Scientist: How does a small helical binder grip a surface where charged side chains, which favor water, lie among nonpolar ones, which favor burial? The target is a bacterial HYD1 signature containing ADP-ribosyltransferase family protein, and the binder is a 78-residue minibinder.

The target sequence is MAGFEPSVSLGTAPKGTTLYHYTNQKGLNGILESKEIWPSLKANNPKDARFGDGHYLSDIKPGTKSPKELALSFVRVPNQHKFTHFVEIDVSGLEIHQGVNRKDVFIIFGNQNLDISNRIVSSGKVECG

The starting binder is QLSPAEYEALLEEIPYEEASPEEIMRFWRGYLQSLLEELERLGGSNSPTAIALQYDAWKVEDFLEEMEAAAEAEEHHH

Folding the sequences together gives this model.
């Protein structure tokens, strides 16, 4: 049976908790237009849903790592073009999981789009430097 | 022969802007081979370690395929 990498529940996120969704320019434009994040689904892209179906976020603050360093942290290959932009999301009240062997990866499990119309804190281009 | 952990320690040290595509592909093929050998030693188990290595190998395979396709397209455009 194909499995998922282990994660642990951190419970319900306290008020004021924010995490970052990293994406490319096209992805950022789509998120800002729809005010939704689409989940990574094993049925669609199993390589992207390594912890399970859900929304993949990070606590790495924009500007502390370059897009290449982010790629190496998240996916182990230098595919920097996927990690050039970010959305900072208020995750208060959501159930958050953390990767056991990837502590900078956080997951909100689910197979439906996540409405972030009242959760967007900031967004922009990753500027390292 | 480097282990997967030894390769992981070297990922950020690759001089991507100075190395040729062939040198980069050689490093990543070595990493892939190391991942596959470790998976074989684990016997195809579904342990957390084996699952993580399977995903890592999958990503490295995709990266190499993308680099190989880019090299092939460059060759045909000249």
């Amino acid at each position: 049976m194909a499995g998922f990498e282990p994660s642990v529940s951190l419970g319900t996120a306290p008020k004021g908790t924010t995490l970052y969704h990293y994406t490319n320019q096209k992805g950022l434009n789509g998120i800002l237009e729809s005010k939704e994040i689409w989940p990574s689904l094993k049925a669609n892209n199993p390589k992207d849903a390594r912890f399970g179906d859900g929304h993949y976020l990070s606590d790495i603050k924009p500007g502390t790592k370059s897009p290449k360093e982010l790629a190496l942290s998240f996916v182990r290959v230098p595919n920097q073009h996927k990690f050039t932009h970010f959305v900072e999301i208020d995750v208060s009240g959501l159930e958050i999981h953390q990767g056991v062997n990837r502590k900078d990866v956080f997951i909100i499990f689910g197979n439906q789009n996540l409405d972030i119309s009242n959760r967007i804190v900031s967004s922009g281009k990753v500027e390292c430097g | 022969q480097l282990s997967p952990a030894e390769y992981e320690a070297l990922l950020e040290e690759i001089p991507y802007e100075e190395a040729s595509p062939e040198e980069i592909m050689r490093f990543w093929r070595g990493y892939l081979q190391s991942l596959l050998e470790e998976l074989e030693r684990l016997g195809g188990s579904n342990s957390p370690t084996a699952i993580a290595l399977q995903y890592d190998a999958w990503k490295v395979e995709d990266f190499l395929e993308e680099m190989e396709a880019a090299a092939e397209a460059e060759e045909h455009h000249h």

Colleague: Burial has to repay the cost of displacing water, so both shape and charge matter. All structures and binding effects here are computed rather than measured.

Scientist: Does the E12F variant gain or lose affinity for the target?

Colleague: It gains predicted affinity. Glu12, in the binder's first helix, only grazes the target's Leu72, whereas Phe12 rests against target residues Glu69, Leu72 and Ser73. The ring probably covers nonpolar surface that a carboxylate suits poorly. This variant becomes the baseline, the best design so far, on which the next change is made.

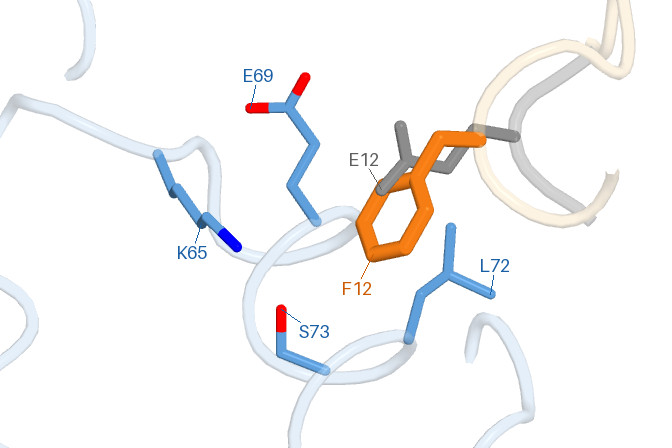
E12F is shown with the old side chain in gray, the new one in orange, and target residues Lys65, Glu69, Leu72 and Ser73 in blue. Here and below, any dashes link polar atoms that lie close in one sampled model; some don't hold up in repeat predictions, and the text doesn't count them.

Scientist: Suppose E68A is introduced. What happens to binding?

Colleague: Predicted binding stays about the same. Neither glutamate nor alanine at this position in the binder's third helix keeps a contact with the target, so there seems little to gain or lose. The baseline keeps Glu68.

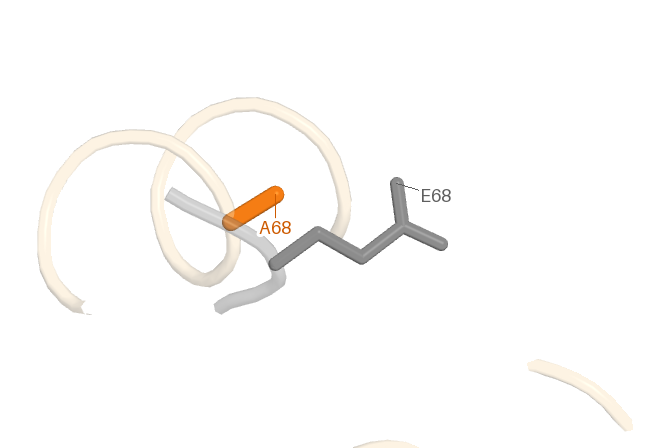
E68A is shown with no target residue close enough to draw.

Scientist: What is the expected outcome of L11V?

Colleague: Probably diminished binding. Leu11 in the binder's first helix lies against the target's Leu72 and Arg76, while valine reaches only Leu72. Being one carbon shorter, it apparently cannot span both. Leu11 stays.

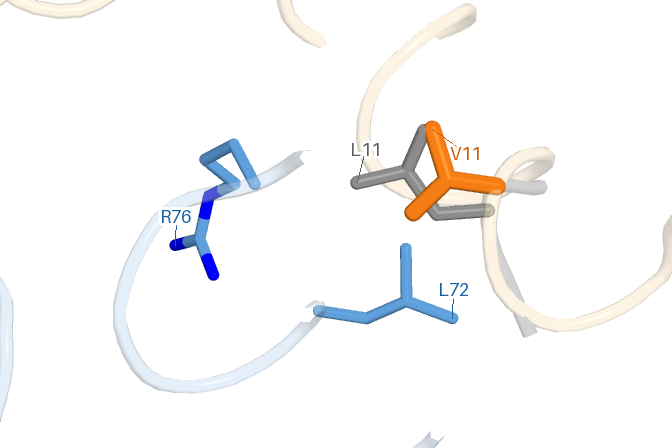
L11V is shown beside target residues Leu72 and Arg76.

Scientist: True or false: N46Q strengthens binding.

Colleague: False; modelled binding is essentially unchanged. Asn46, in a binder loop, brushes the target's Ala2, and glutamine brushes Met1 and Gly3 instead. The binder's Gln54 shifts from target Met1 to Ala2, and its Trp58 loses Met1. This looks like a reshuffling of minor contacts, and it is not carried forward.

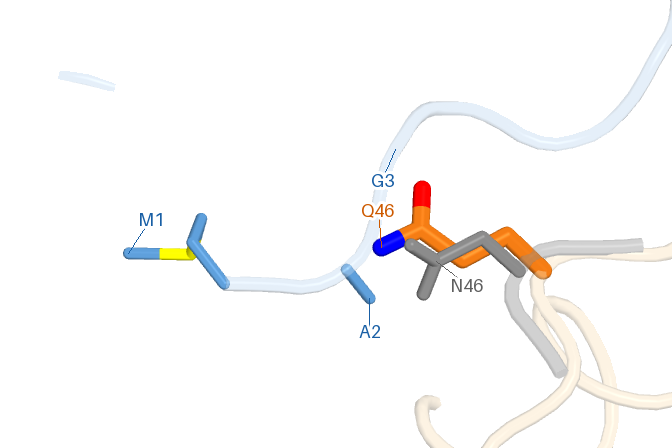
N46Q is shown with target residues Met1, Ala2 and Gly3.

Scientist: Should A52D be avoided?

Colleague: No, it boosts predicted binding. Ala52, in the binder's third helix, touches the target's Glu5 and has a backbone hydrogen bond to Arg50. Aspartate keeps both, meets target Asn101, and forms salt bridges with Arg50 and Arg102. The binder's Asp56 also gains a bridge to target Arg76. These attractions seem to outweigh placing a negative charge near Glu5. Asp52 joins the baseline.

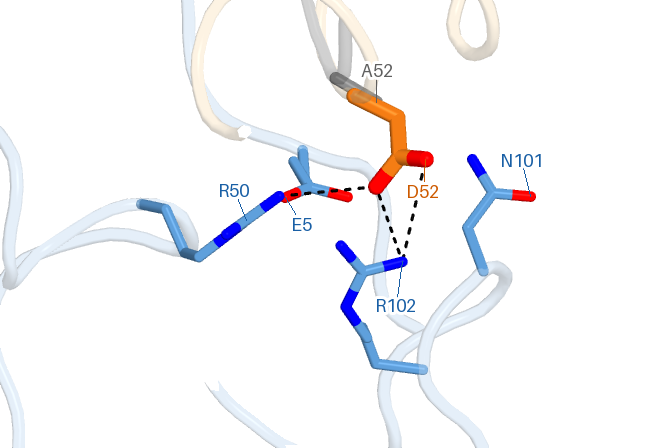
A52D is shown among target residues Glu5, Arg50, Asn101 and Arg102.

Scientist: Is binding preserved, improved or reduced following Y55F?

Colleague: Reduced, in the prediction. Tyr55, in the binder's third helix, lies against target Glu5, Lys47 and Arg50 and hydrogen bonds to the backbone of Gly3. Phenylalanine keeps that packing and adds target Met1, but has no hydroxyl to make the bond, which is the likely cost. Tyr55 stays.

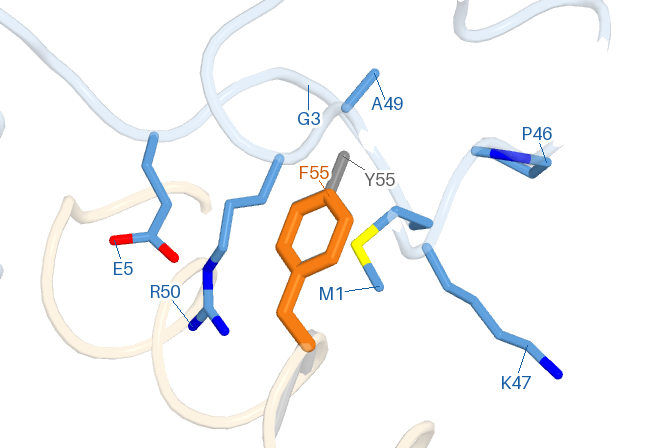
Y55F is shown with target residues including Met1, Gly3, Glu5, Lys47 and Arg50.

Scientist: Tell me whether I51E gains or loses affinity.

Colleague: It loses a great deal of predicted affinity. Ile51, in the binder's third helix, sits against the target's Phe4 and Glu5. The variant cannot be placed reliably on the target, so its contacts are unknown. Plausibly, glutamate both gives up nonpolar packing and repels Glu5. The baseline keeps Ile51.

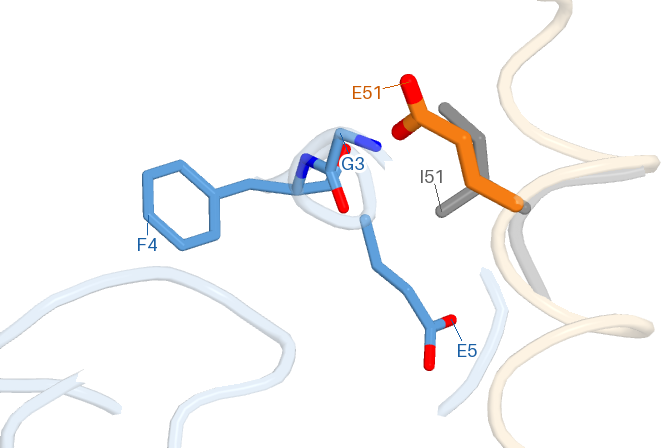
I51E is shown laid onto the earlier design's pose, beside target residues Gly3, Phe4 and Glu5.

Scientist: What happens to binding with E66M?

Colleague: It is expected to stay put. Glutamate and methionine both merely skim the target's Asn79 from the binder's third helix, so a more hydrophobic side chain seems to find nothing to bury against. Glu66 remains.

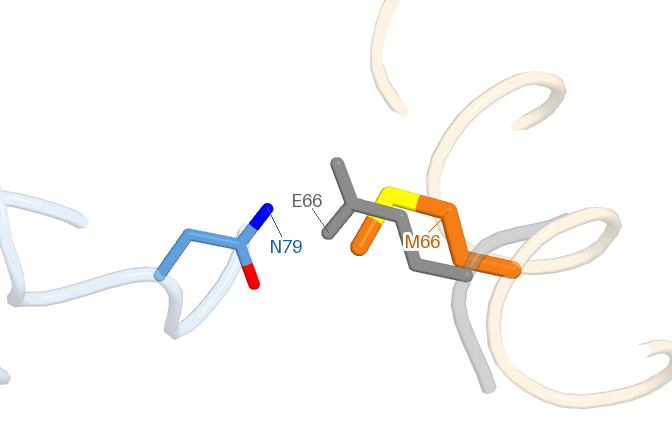
E66M is shown near target residue Asn79.

Scientist: What outcome is expected from K59E?

Colleague: Probably improved binding. Lys59, in the binder's third helix, lies against the target's Lys47 and Val75 and forms a salt bridge with Asp48. Glutamate retains the packing but pairs with Lys47 instead. One bridge replaces another, so the benefit may come from having an opposite charge against Lys47 where there was a like one. Glu59 enters the baseline.

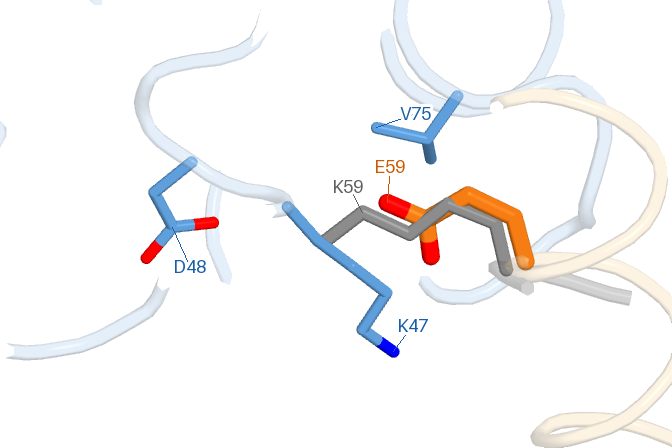
K59E is shown with target residues Lys47, Asp48 and Val75.

Scientist: True or false: F63I strengthens binding.

Colleague: False; predicted binding gets far weaker. Both side chains reach the target's Val77 and Pro78 from the binder's third helix, so the direct partners don't explain it. Elsewhere, binder Tyr16 loses target Leu72, and binder Trp28 and Tyr31 lose contacts with target Arg76. The broad ring may help seat the neighboring parts of the binder. Phe63 stays.

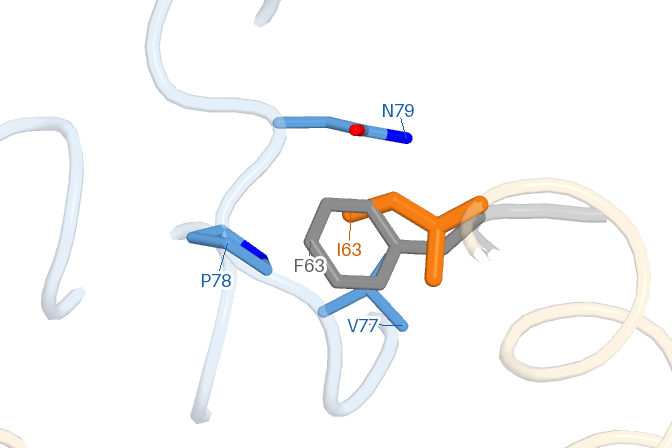
F63I is shown beside target residues Val77, Pro78 and Asn79.

Scientist: Should I14V be avoided?

Colleague: Yes, computed binding drops. Neither residue at this binder loop position has a lasting target contact, so the effect is presumably indirect. Binder Trp28 and Tyr31 again lose contacts with target Arg76, and binder Glu59 comes close to the like charge of target Asp48. Isoleucine may support the binder's own shape, and the baseline retains it.

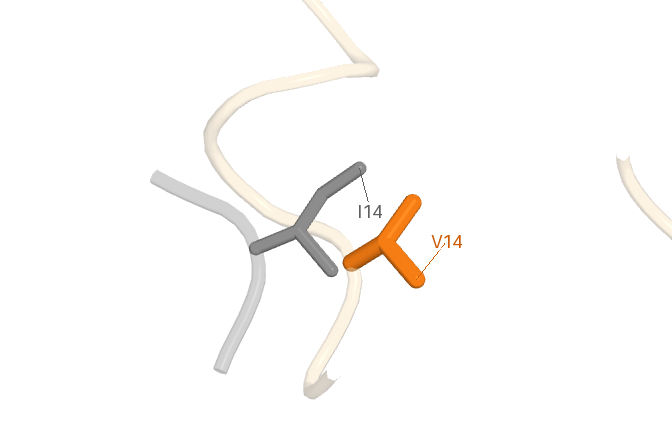
I14V is shown with no target residue near enough to draw.

Scientist: Does N46E preserve, improve or reduce binding?

Colleague: It preserves modelled binding. Neither asparagine nor glutamate holds a target contact in this trial. Together with the glutamine result, that suggests this binder loop position tolerates different polar residues. Asn46 remains.

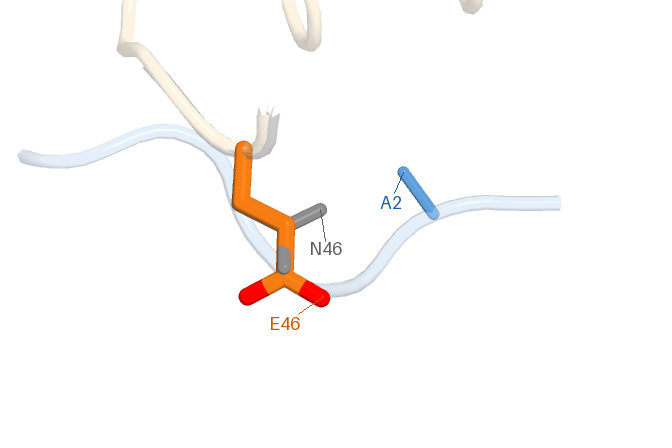
N46E is shown near target residue Ala2.

Scientist: Does D56W gain or lose affinity?

Colleague: It loses heavily in predicted affinity. Asp56, in the binder's third helix, forms salt bridges with the target's Arg50, Arg76 and Arg102. Tryptophan only leans on Arg76, and binder Leu11 and Tyr16 come away from target Leu72. New bridges from the binder's Asp52 and Glu59 don't rescue it. Lost charge and added bulk could both contribute. Asp56 stays.

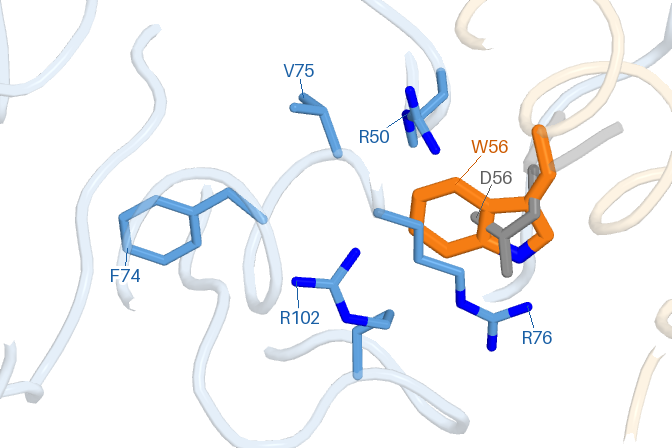
D56W is shown among target residues Arg50, Phe74, Val75, Arg76 and Arg102.

Scientist: And if D56S is introduced, what happens?

Colleague: Predicted binding decreases, though less than with tryptophan. Serine scarcely reaches the target's Arg76 and Arg102, and binder Asp52 loses its bonds to target Arg50, although binder Glu59 picks up a bridge there. Since a small neutral residue also does worse, the charge itself probably matters, with tryptophan's bulk an added penalty. The baseline keeps Asp56.

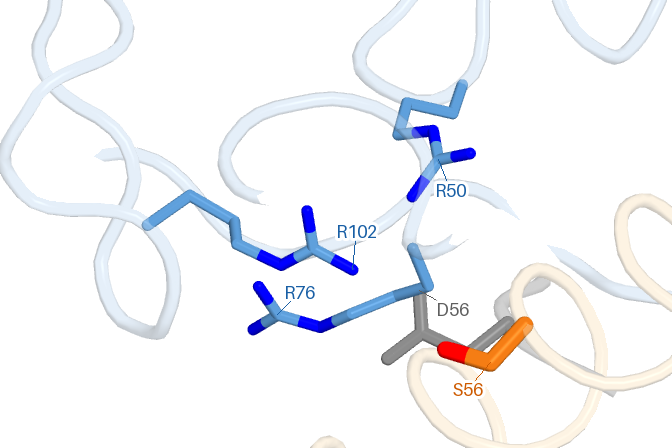
D56S is shown with target residues Arg50, Arg76 and Arg102.

Scientist: What is the expected outcome of F12T?

Colleague: Probably weaker binding. The binder's Phe12 covers target Glu69 and Leu72, which threonine hardly reaches, and binder Tyr16 also loses Leu72. Both glutamate and threonine trail phenylalanine here, suggesting that the ring's packing matters beyond simply removing a negative charge. Phe12 stays.

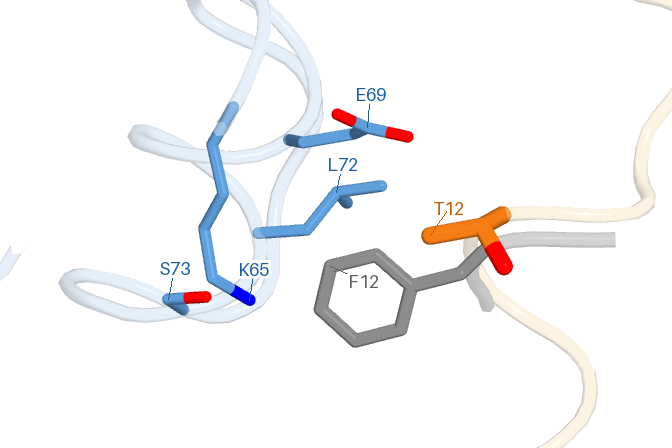
F12T is shown beside target residues Lys65, Glu69, Leu72 and Ser73.

Scientist: True or false: W28F strengthens binding.

Colleague: True, predicted binding improves. Trp28, in the binder's second helix, rests on the target's Val77 and Pro78 and hydrogen bonds to the backbone of Arg76. Phenylalanine keeps the packing and gives up the bond, so the contacts don't account for the gain. Perhaps the smaller ring fits more easily. Phe28 joins the baseline.

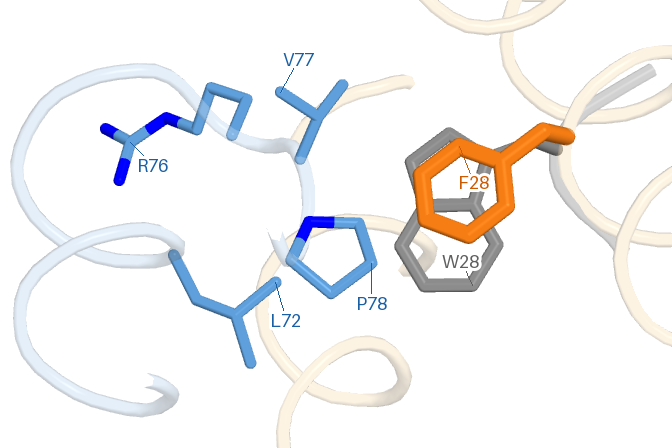
W28F is shown with target residues Leu72, Arg76, Val77 and Pro78.

Scientist: Should Y16Q be avoided?

Colleague: Yes, modelled binding falls. From a binder loop, Tyr16 lies across the target's Lys68, Leu72 and Pro78. Glutamine makes only glancing contact with Lys68 and Pro78, and binder Asp56 loses its bridge to target Arg76. A flexible amide seems a poor substitute for a broad ring. Tyr16 remains.

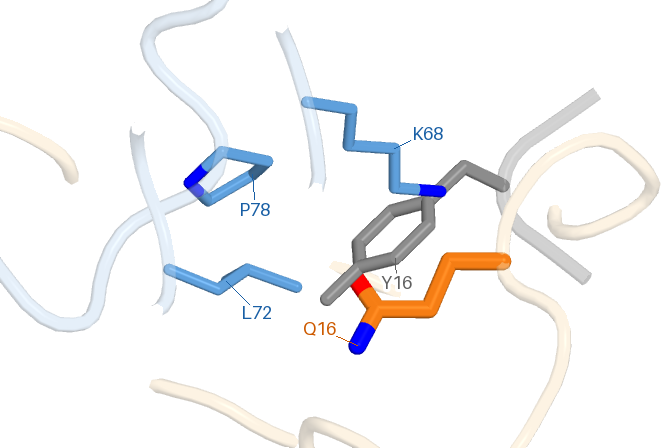
Y16Q is shown beside target residues Lys68, Leu72 and Pro78.

Scientist: Is binding preserved, improved or reduced after R26E?

Colleague: Preserved, by the prediction. Neither residue at this position in the binder's second helix engages the target steadily, which may be why reversing the charge matters so little. Binder Tyr55 loses its contact with target Ala2 at no evident cost. The change is not carried forward.

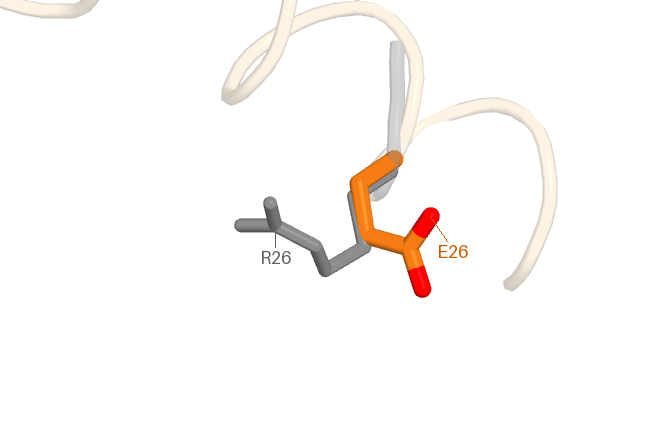
R26E is shown with no target residue close enough to draw.

Scientist: Which design is best overall?

Colleague: The one carrying E12F, W28F, A52D and K59E. It is predicted to bind far better than the starting design, and its interface is modelled with confidence.

Its sequence is QLSPAEYEALLFEIPYEEASPEEIMRFFRGYLQSLLEELERLGGSNSPTAIDLQYDAWEVEDFLEEMEAAAEAEEHHH

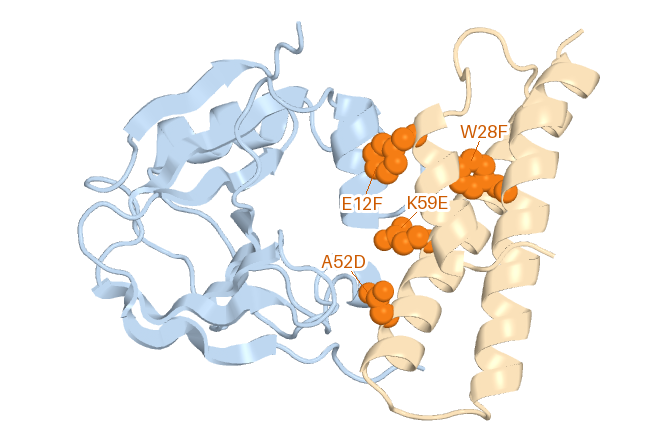
The whole final complex is shown with the target in pale blue, the binder in pale orange, and the side chains that differ from the start as orange spheres.

Scientist: So what does this target want from a binder?

Colleague: The predictions favor acidic residues where the binder's third helix faces positive charge: Asp52 and Asp56 at the target's cluster of Arg50, Arg76 and Arg102, and Glu59 at its Lys47. They also favor broad nonpolar cover, with binder Leu11, Phe12 and Tyr16 around target Leu72, and binder Phe28 and Phe63 on target Val77 and Pro78. Bigger is not always better, since phenylalanine beats tryptophan at position 28. Near the target's N-terminus, they favor the binder's nonpolar Ile51 and its Tyr55, whose hydroxyl can bond to the target backbone.

They disfavor a neutral residue at binder position 56, especially a bulky one, an acid at 51, replacing the rings at 12, 16 or 63, and shortening Leu11. Binder positions 26, 46, 66 and 68 tolerate the changes tried, but a lack of target contact is no guarantee of tolerance: the predictions favor keeping Ile14 too.